# Mutating a minibinder against a HEAT repeat protein

Our target is a HEAT repeat-containing protein from Actinomycetes.

Target sequence: MTAAKRFERAMRLMRRHDPQSQEDGFRLLLPHAADHVGELLQAFADEHDHGLRCWLLELIGAARSPAALPLLVEQLHGDDTSLREWAARGLRLLDTKPAREHLWRARADGLIG

Starting binder: MSEEREEEMRKELIALAERRNELSFAERLKELRRIAEKFGIPSAEAIEAYLEIRDELEEEEAAQ

A model of the two together, with the target as the first chain:
Amino acid sequence: MTAAKRFERAMRLMRRHDPQSQEDGFRLLLPHAADHVGELLQAFADEHDHGLRCWLLELIGAARSPAALPLLVEQLHGDDTSLREWAARGLRLLDTKPAREHLWRARADGLIG
Amino acid sequence: MSEEREEEMRKELIALAERRNELSFAERLKELRRIAEKFGIPSAEAIEAYLEIRDELEEEEAAQ
């Protein structure tokens, strides 16, 4: 399966409504998250379903890509508590100096625990 | 992680997998995050373990 077909199929599965399909789509992408950073960032930006946004953010965090820093920081300061927590987890995994600085500040400001 | 603690984590993952159809997409991930944090492992590792257990349950259900 080509990389482009892998991403397309995974997104189609995660957009279904049954747990098995949703989780199978996630499993298809998880070991390849670093290969799909740009696509994951765009998919998150375009997605409106809260649950799928959370699972996409977990994949983005798993990719451990510095390219995700702006999006993770944006979610860290957003209004959604769940997305803030997932962004914080992604920043911890990234563990660059800017990521640690953003986490420290957010914790000091009471945005995260 | 000790064998005792690993068994406890597995029991929590089994419990989650058994009720997967009762939870939303977001709720299942929140539980997986909670479990990963409780046992001090990356969430991806907890999710992979959960998926293995889910597959086993699905096979048992299909064989009945």

Every structure and outcome here is a computer prediction, with no binding measured.

## Y50E + L51M

We begin with Y50E + L51M, and the modelled interface deteriorates sharply. In the starting binder, Y50 hydrogen-bonds to target E23, while L51 lies against target E23 and R27. The mutant cannot be placed reliably. A glutamate facing E23 may be repelled, though we cannot separate the two mutations. The start remains our working design.

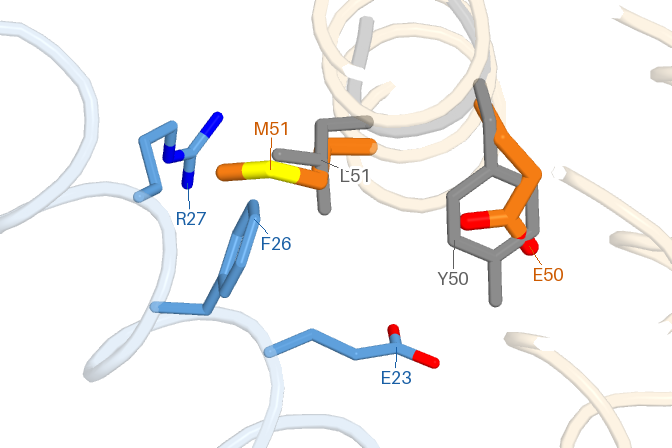
Y50E + L51M laid onto the earlier pose, with old side chains gray, new ones orange, and target E23, F26 and R27 blue. Throughout, dashed lines are the polar contacts of just the one model drawn; a bond that most other predictions lack is treated as absent in the text.

## F25M

With F25M, the modelled interface holds about steady. Binder F25, on helix 2, nestles against target Q22, L52 and W55. Methionine keeps those contacts and the backbone hydrogen bond to W55, and adds target G51. A flexible hydrophobic chain can apparently stand in for the ring, but we keep phenylalanine.

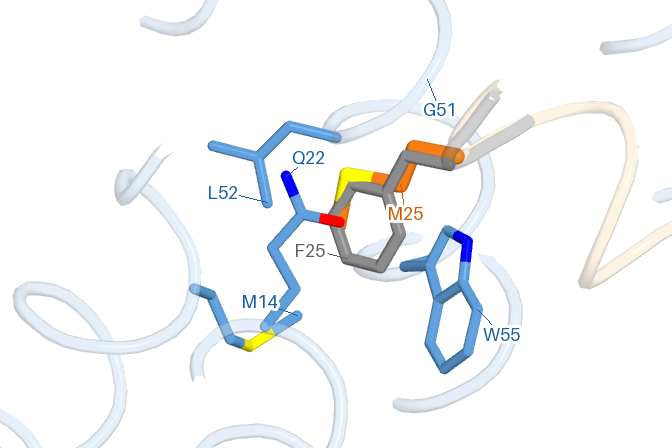
F25M beside target Q22, G51, L52 and W55.

## R20A + R33M + E48D + L51S

Under R20A + R33M + E48D + L51S, the modelled interface deteriorates badly. Binder A20 sits closer against target P19, and M33 trades target E85 for E58. On helix 3, D48 leaves target L30 to pair with R27, binder D55 loses its own bridge to R27, and S51 no longer reaches target E23. Thinner packing along this helix may be the cost, and we discard the set.

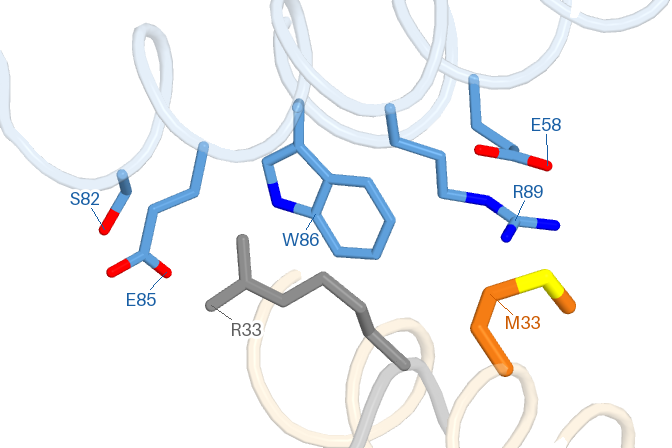
R33M among target E58, E85, W86 and R89.

## F25D + A26T

F25D + A26T makes the modelled interface deteriorate steeply, leaving no trustworthy placement. Binder A26 only grazed the target, whereas F25 covered target L52 and W55. Burying a charged aspartate there is probably costly, although the threonine may contribute. Neither is kept.

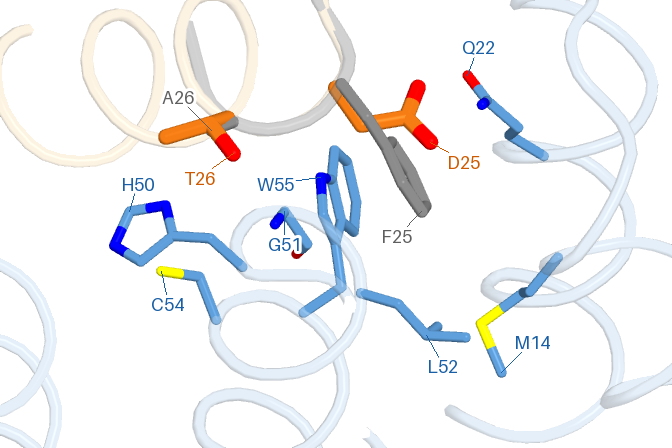
F25D + A26T overlaid on the earlier pose, near target G51, L52 and W55.

## A26D + L29N + K30E + L32E

For A26D + L29N + K30E + L32E, the modelled interface deteriorates severely, and the binder's position becomes uncertain. Binder L29 rested on target C54, W55 and W86, and L32 on W55; K30 had no stable partner. Swapping both leucines for polar residues, amid three new acids, plausibly spoils a hydrophobic face. We stay with the working design.

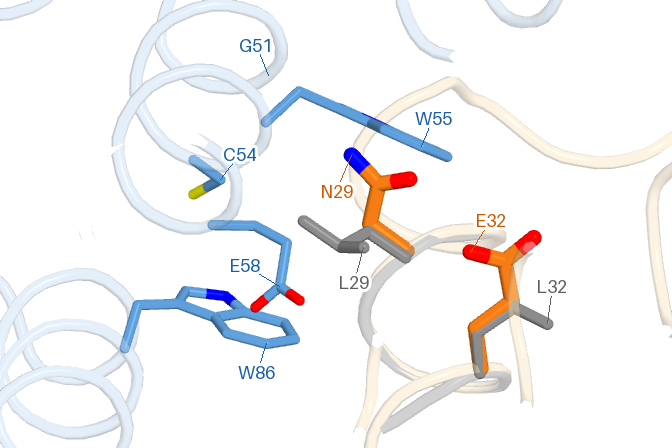
L29N and L32E overlaid on the earlier pose, by target C54, W55 and W86.

## F25V + K30R + R33Q + E37W

Next comes F25V + K30R + R33Q + E37W, where the modelled interface deteriorates greatly and no dependable complex emerges. Valine has less reach than binder F25, glutamine replaces an arginine that lay along target E85, W86 and R89, and tryptophan cannot reproduce the salt bridge from binder E37 to R89. Any of these could matter, and all four mutations are dropped.

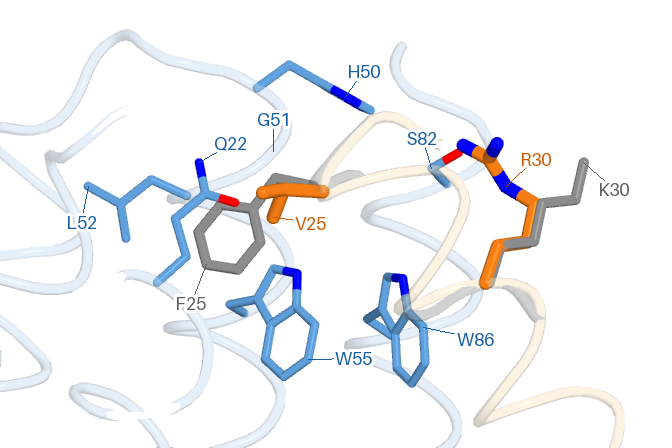
F25V and K30R overlaid on the earlier pose, with target L52, W55 and W86.

## R28Y + Y50Q

The modelled interface deteriorates markedly with R28Y + Y50Q, and the docking is unresolved. Binder R28 touched target P19, hydrogen-bonded to Q22 and formed a salt bridge with E23, which binder Y50 also held. Disturbing two partners of that glutamate together may be too much, so both original residues stay.

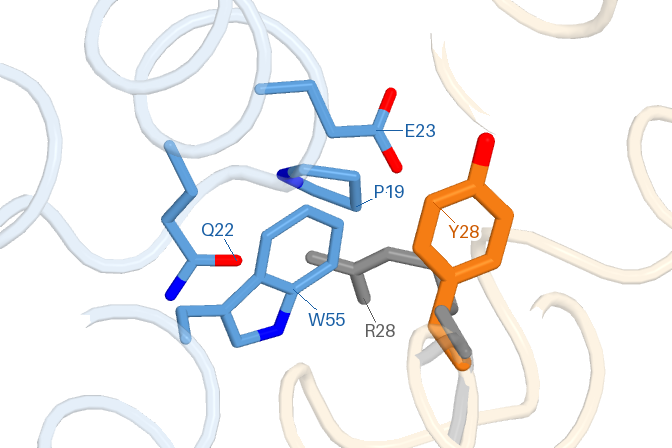
R28Y overlaid on the earlier pose, near target P19, Q22 and E23.

## E58N

E58N leaves the modelled interface essentially unchanged. The binder's E58, on helix 3, both leans on target Q20 and hydrogen-bonds to it. The shorter asparagine keeps just the hydrogen bond, suggesting that the charge is dispensable. The working design retains glutamate.

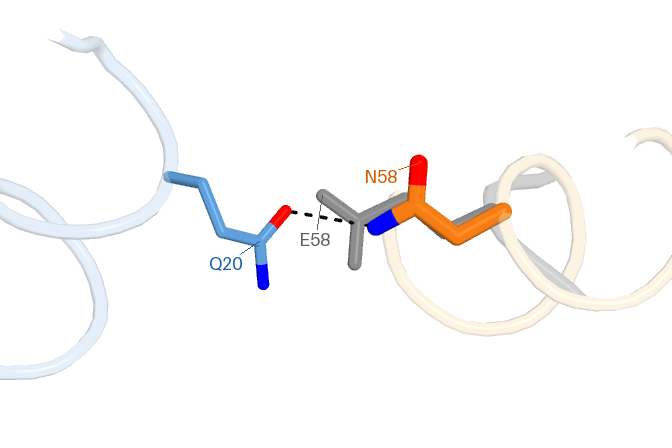
Binder mutation E58N beside target Q20.

## R54D

With R54D alone, the modelled interface deteriorates drastically, and no credible pose survives. Binder R54 formed salt bridges with target E23 and D24 and a hydrogen bond to the backbone of Q20. Aspartate is too short to take over, and would likely be repelled by the acidic pair. Arginine stays.

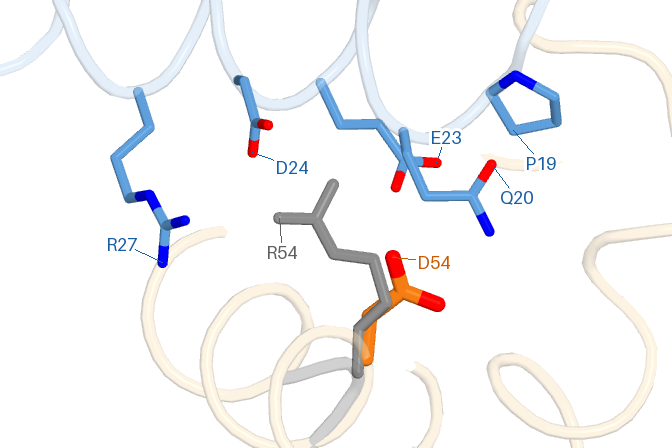
R54D overlaid on the earlier pose, facing target Q20, E23 and D24.

## E48L

When we make E48L, the modelled interface improves. Binder position 48 lies against target L30 both before and after, so the difference seems to be chemical: an uncharged side chain should suit a leucine neighbour better than a carboxylate does. This becomes the working design.

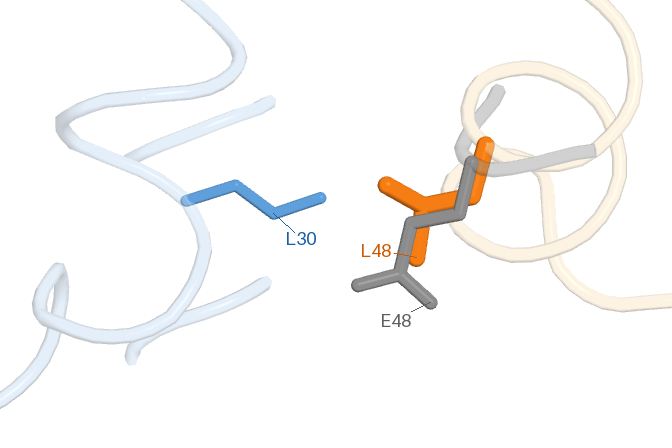
E48L against target L30.

## L29K

L29K causes the modelled interface to deteriorate heavily, and the binder finds no convincing position. Its L29 occupied the patch formed by target C54, W55 and W86. Lysine would put a full charge among those rings, probably at a high price in lost hydration. We do not adopt it.

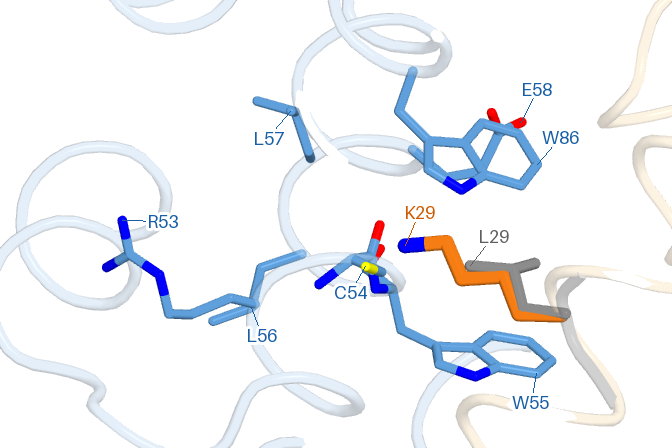
L29K overlaid on the earlier pose, among target C54, W55 and W86.

## E6R + L48E

With E6R + L48E, the modelled interface deteriorates. Binder position 6, on helix 1, makes no lasting target contact with either residue. The restored glutamate at 48 still meets target L30, and since it undoes the earlier gain, it is the likelier cause. The working design keeps L48.

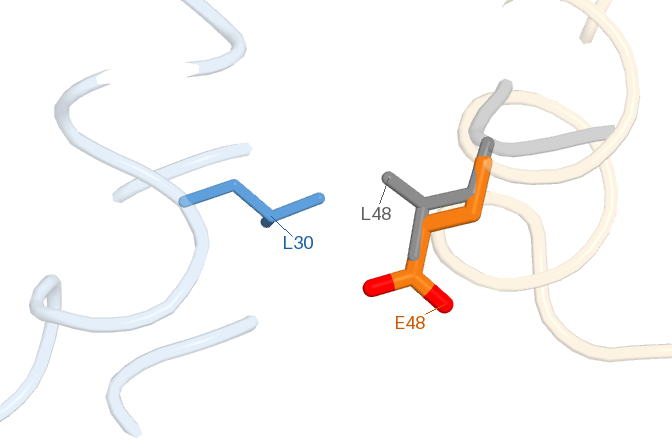
L48E next to target L30.

## F25Y

F25Y adds only a hydroxyl, yet the modelled interface deteriorates dramatically. The binder adopts another pose, with Y25 on target A45 and L71, away from the Q22, G51, L52 and W55 site that held phenylalanine. Perhaps that site has no room or partner for a polar tip. We keep F25.

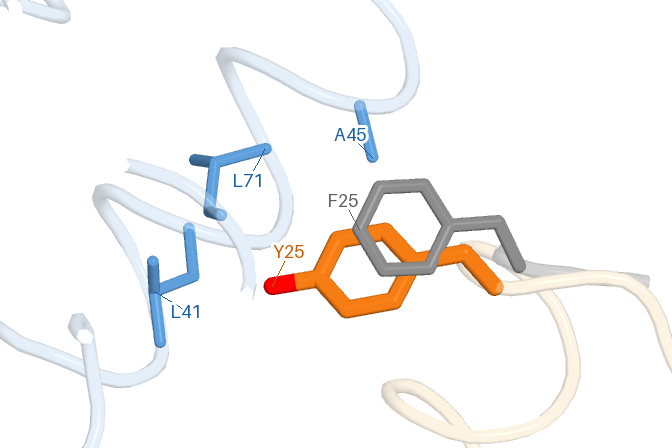
F25Y with the old binder laid onto the new pose, near target L41, A45 and L71.

## E18K + A26L + I41V + E58N

After E18K + A26L + I41V + E58N, the modelled interface is much as it was. Binder L26 now rests on target G51 and C54, but V41, in a loop, loses the backbone hydrogen bond that I41 made to target R89. Binder K18 has no steady contact, and N58 still bonds to target Q20. Gains and losses may cancel, and the working design stands.

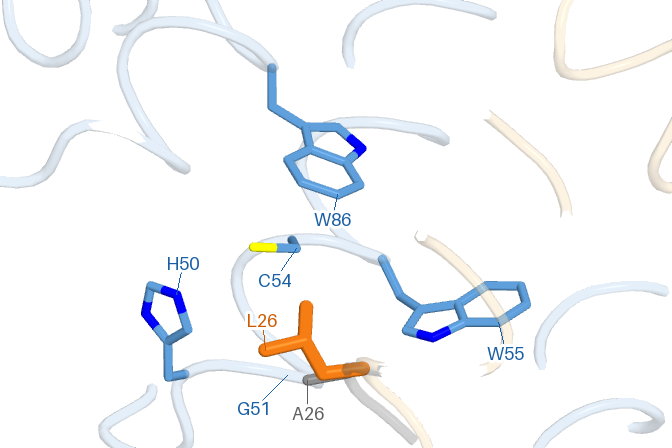
A26L near target G51, C54 and W55.

## L29F + R33V + L48Q + A49V

The modelled interface improves with L29F + R33V + L48Q + A49V. Binder F29 keeps target C54 and W55, exchanging W86 for target E58. Binder V33 touches only W86, withdrawing a positive charge from beside target R89. On helix 3, Q48 remains uncharged against target L30, and V49 has no regular partner. The ring and the lost charge may both help, but no mutation is isolated. All four carry forward.

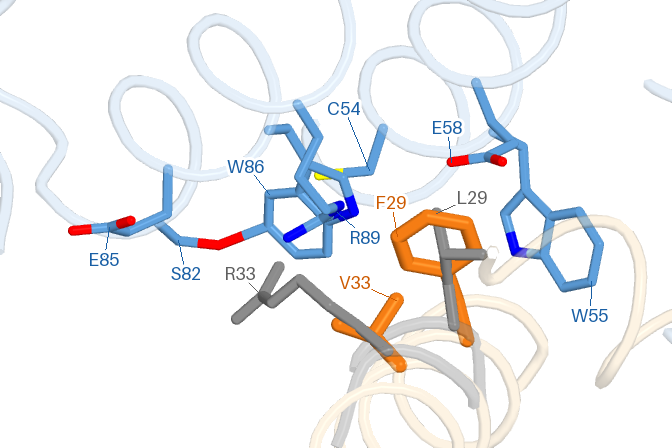
L29F and R33V with target C54, W55, E58, W86 and R89.

## F29H + E52D

On adding F29H + E52D, the modelled interface improves. Binder H29 keeps a ring against target C54 and W55, regains W86, and hydrogen-bonds to target E58, which phenylalanine's side chain cannot do. Binder D52 forms a salt bridge with target R27, which the glutamate only brushed. Either new polar link could explain the gain, and we keep both.

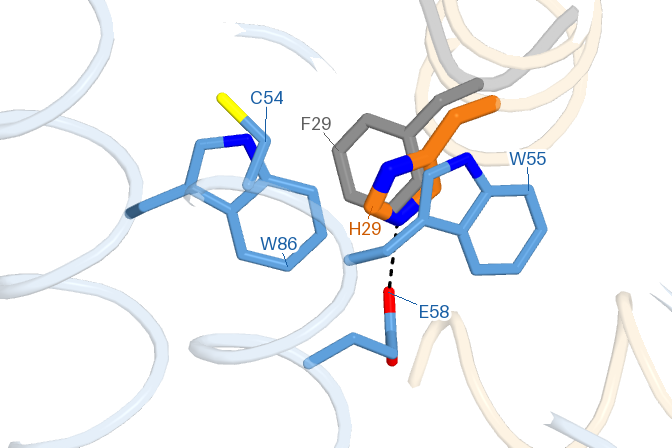
F29H among target C54, W55, E58 and W86.

## What this target wants

That last working design is the best overall, with a confidently predicted interface that is greatly improved over the start. It carries L29H + R33V + E48Q + A49V + E52D.

Final binder: MSEEREEEMRKELIALAERRNELSFAERHKELVRIAEKFGIPSAEAIQVYLDIRDELEEEEAAQ

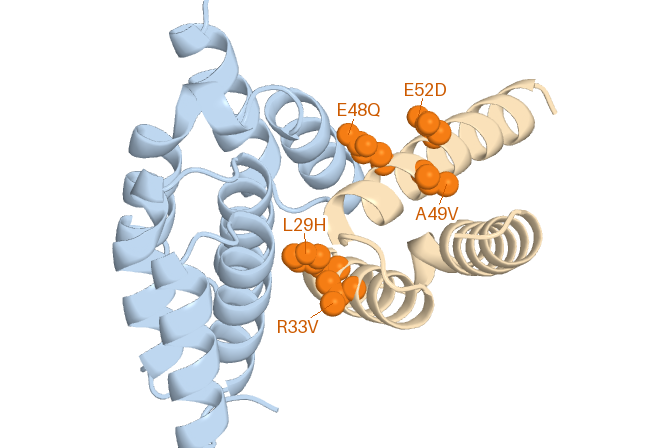
The final complex, with the target pale blue, the binder pale orange and side chains that differ from the start as orange spheres.

On binder helix 2, the predictions favor covering target W55 and W86. Position 25 suits phenylalanine or methionine, with no polar tip. Position 29 accepts leucine or a ring, and the best design uses histidine, which also bonds to target E58. Valine suffices at 33, while binder R28 and E37 pair with target E23 and R89, respectively.

On helix 3, they favor complementary charges: binder R54 facing target E23 and D24, and binder D52 and D55 facing target R27. Binder I47, Y50 and L51 supply packing, though none was tested alone. Position 48 prefers an uncharged residue against target L30, and binder position 58 seems content with either hydrogen-bonding partner tried for target Q20.

The clearest things to avoid, each damaging by itself in the models, are tyrosine at binder position 25, lysine at 29 and aspartate at 54.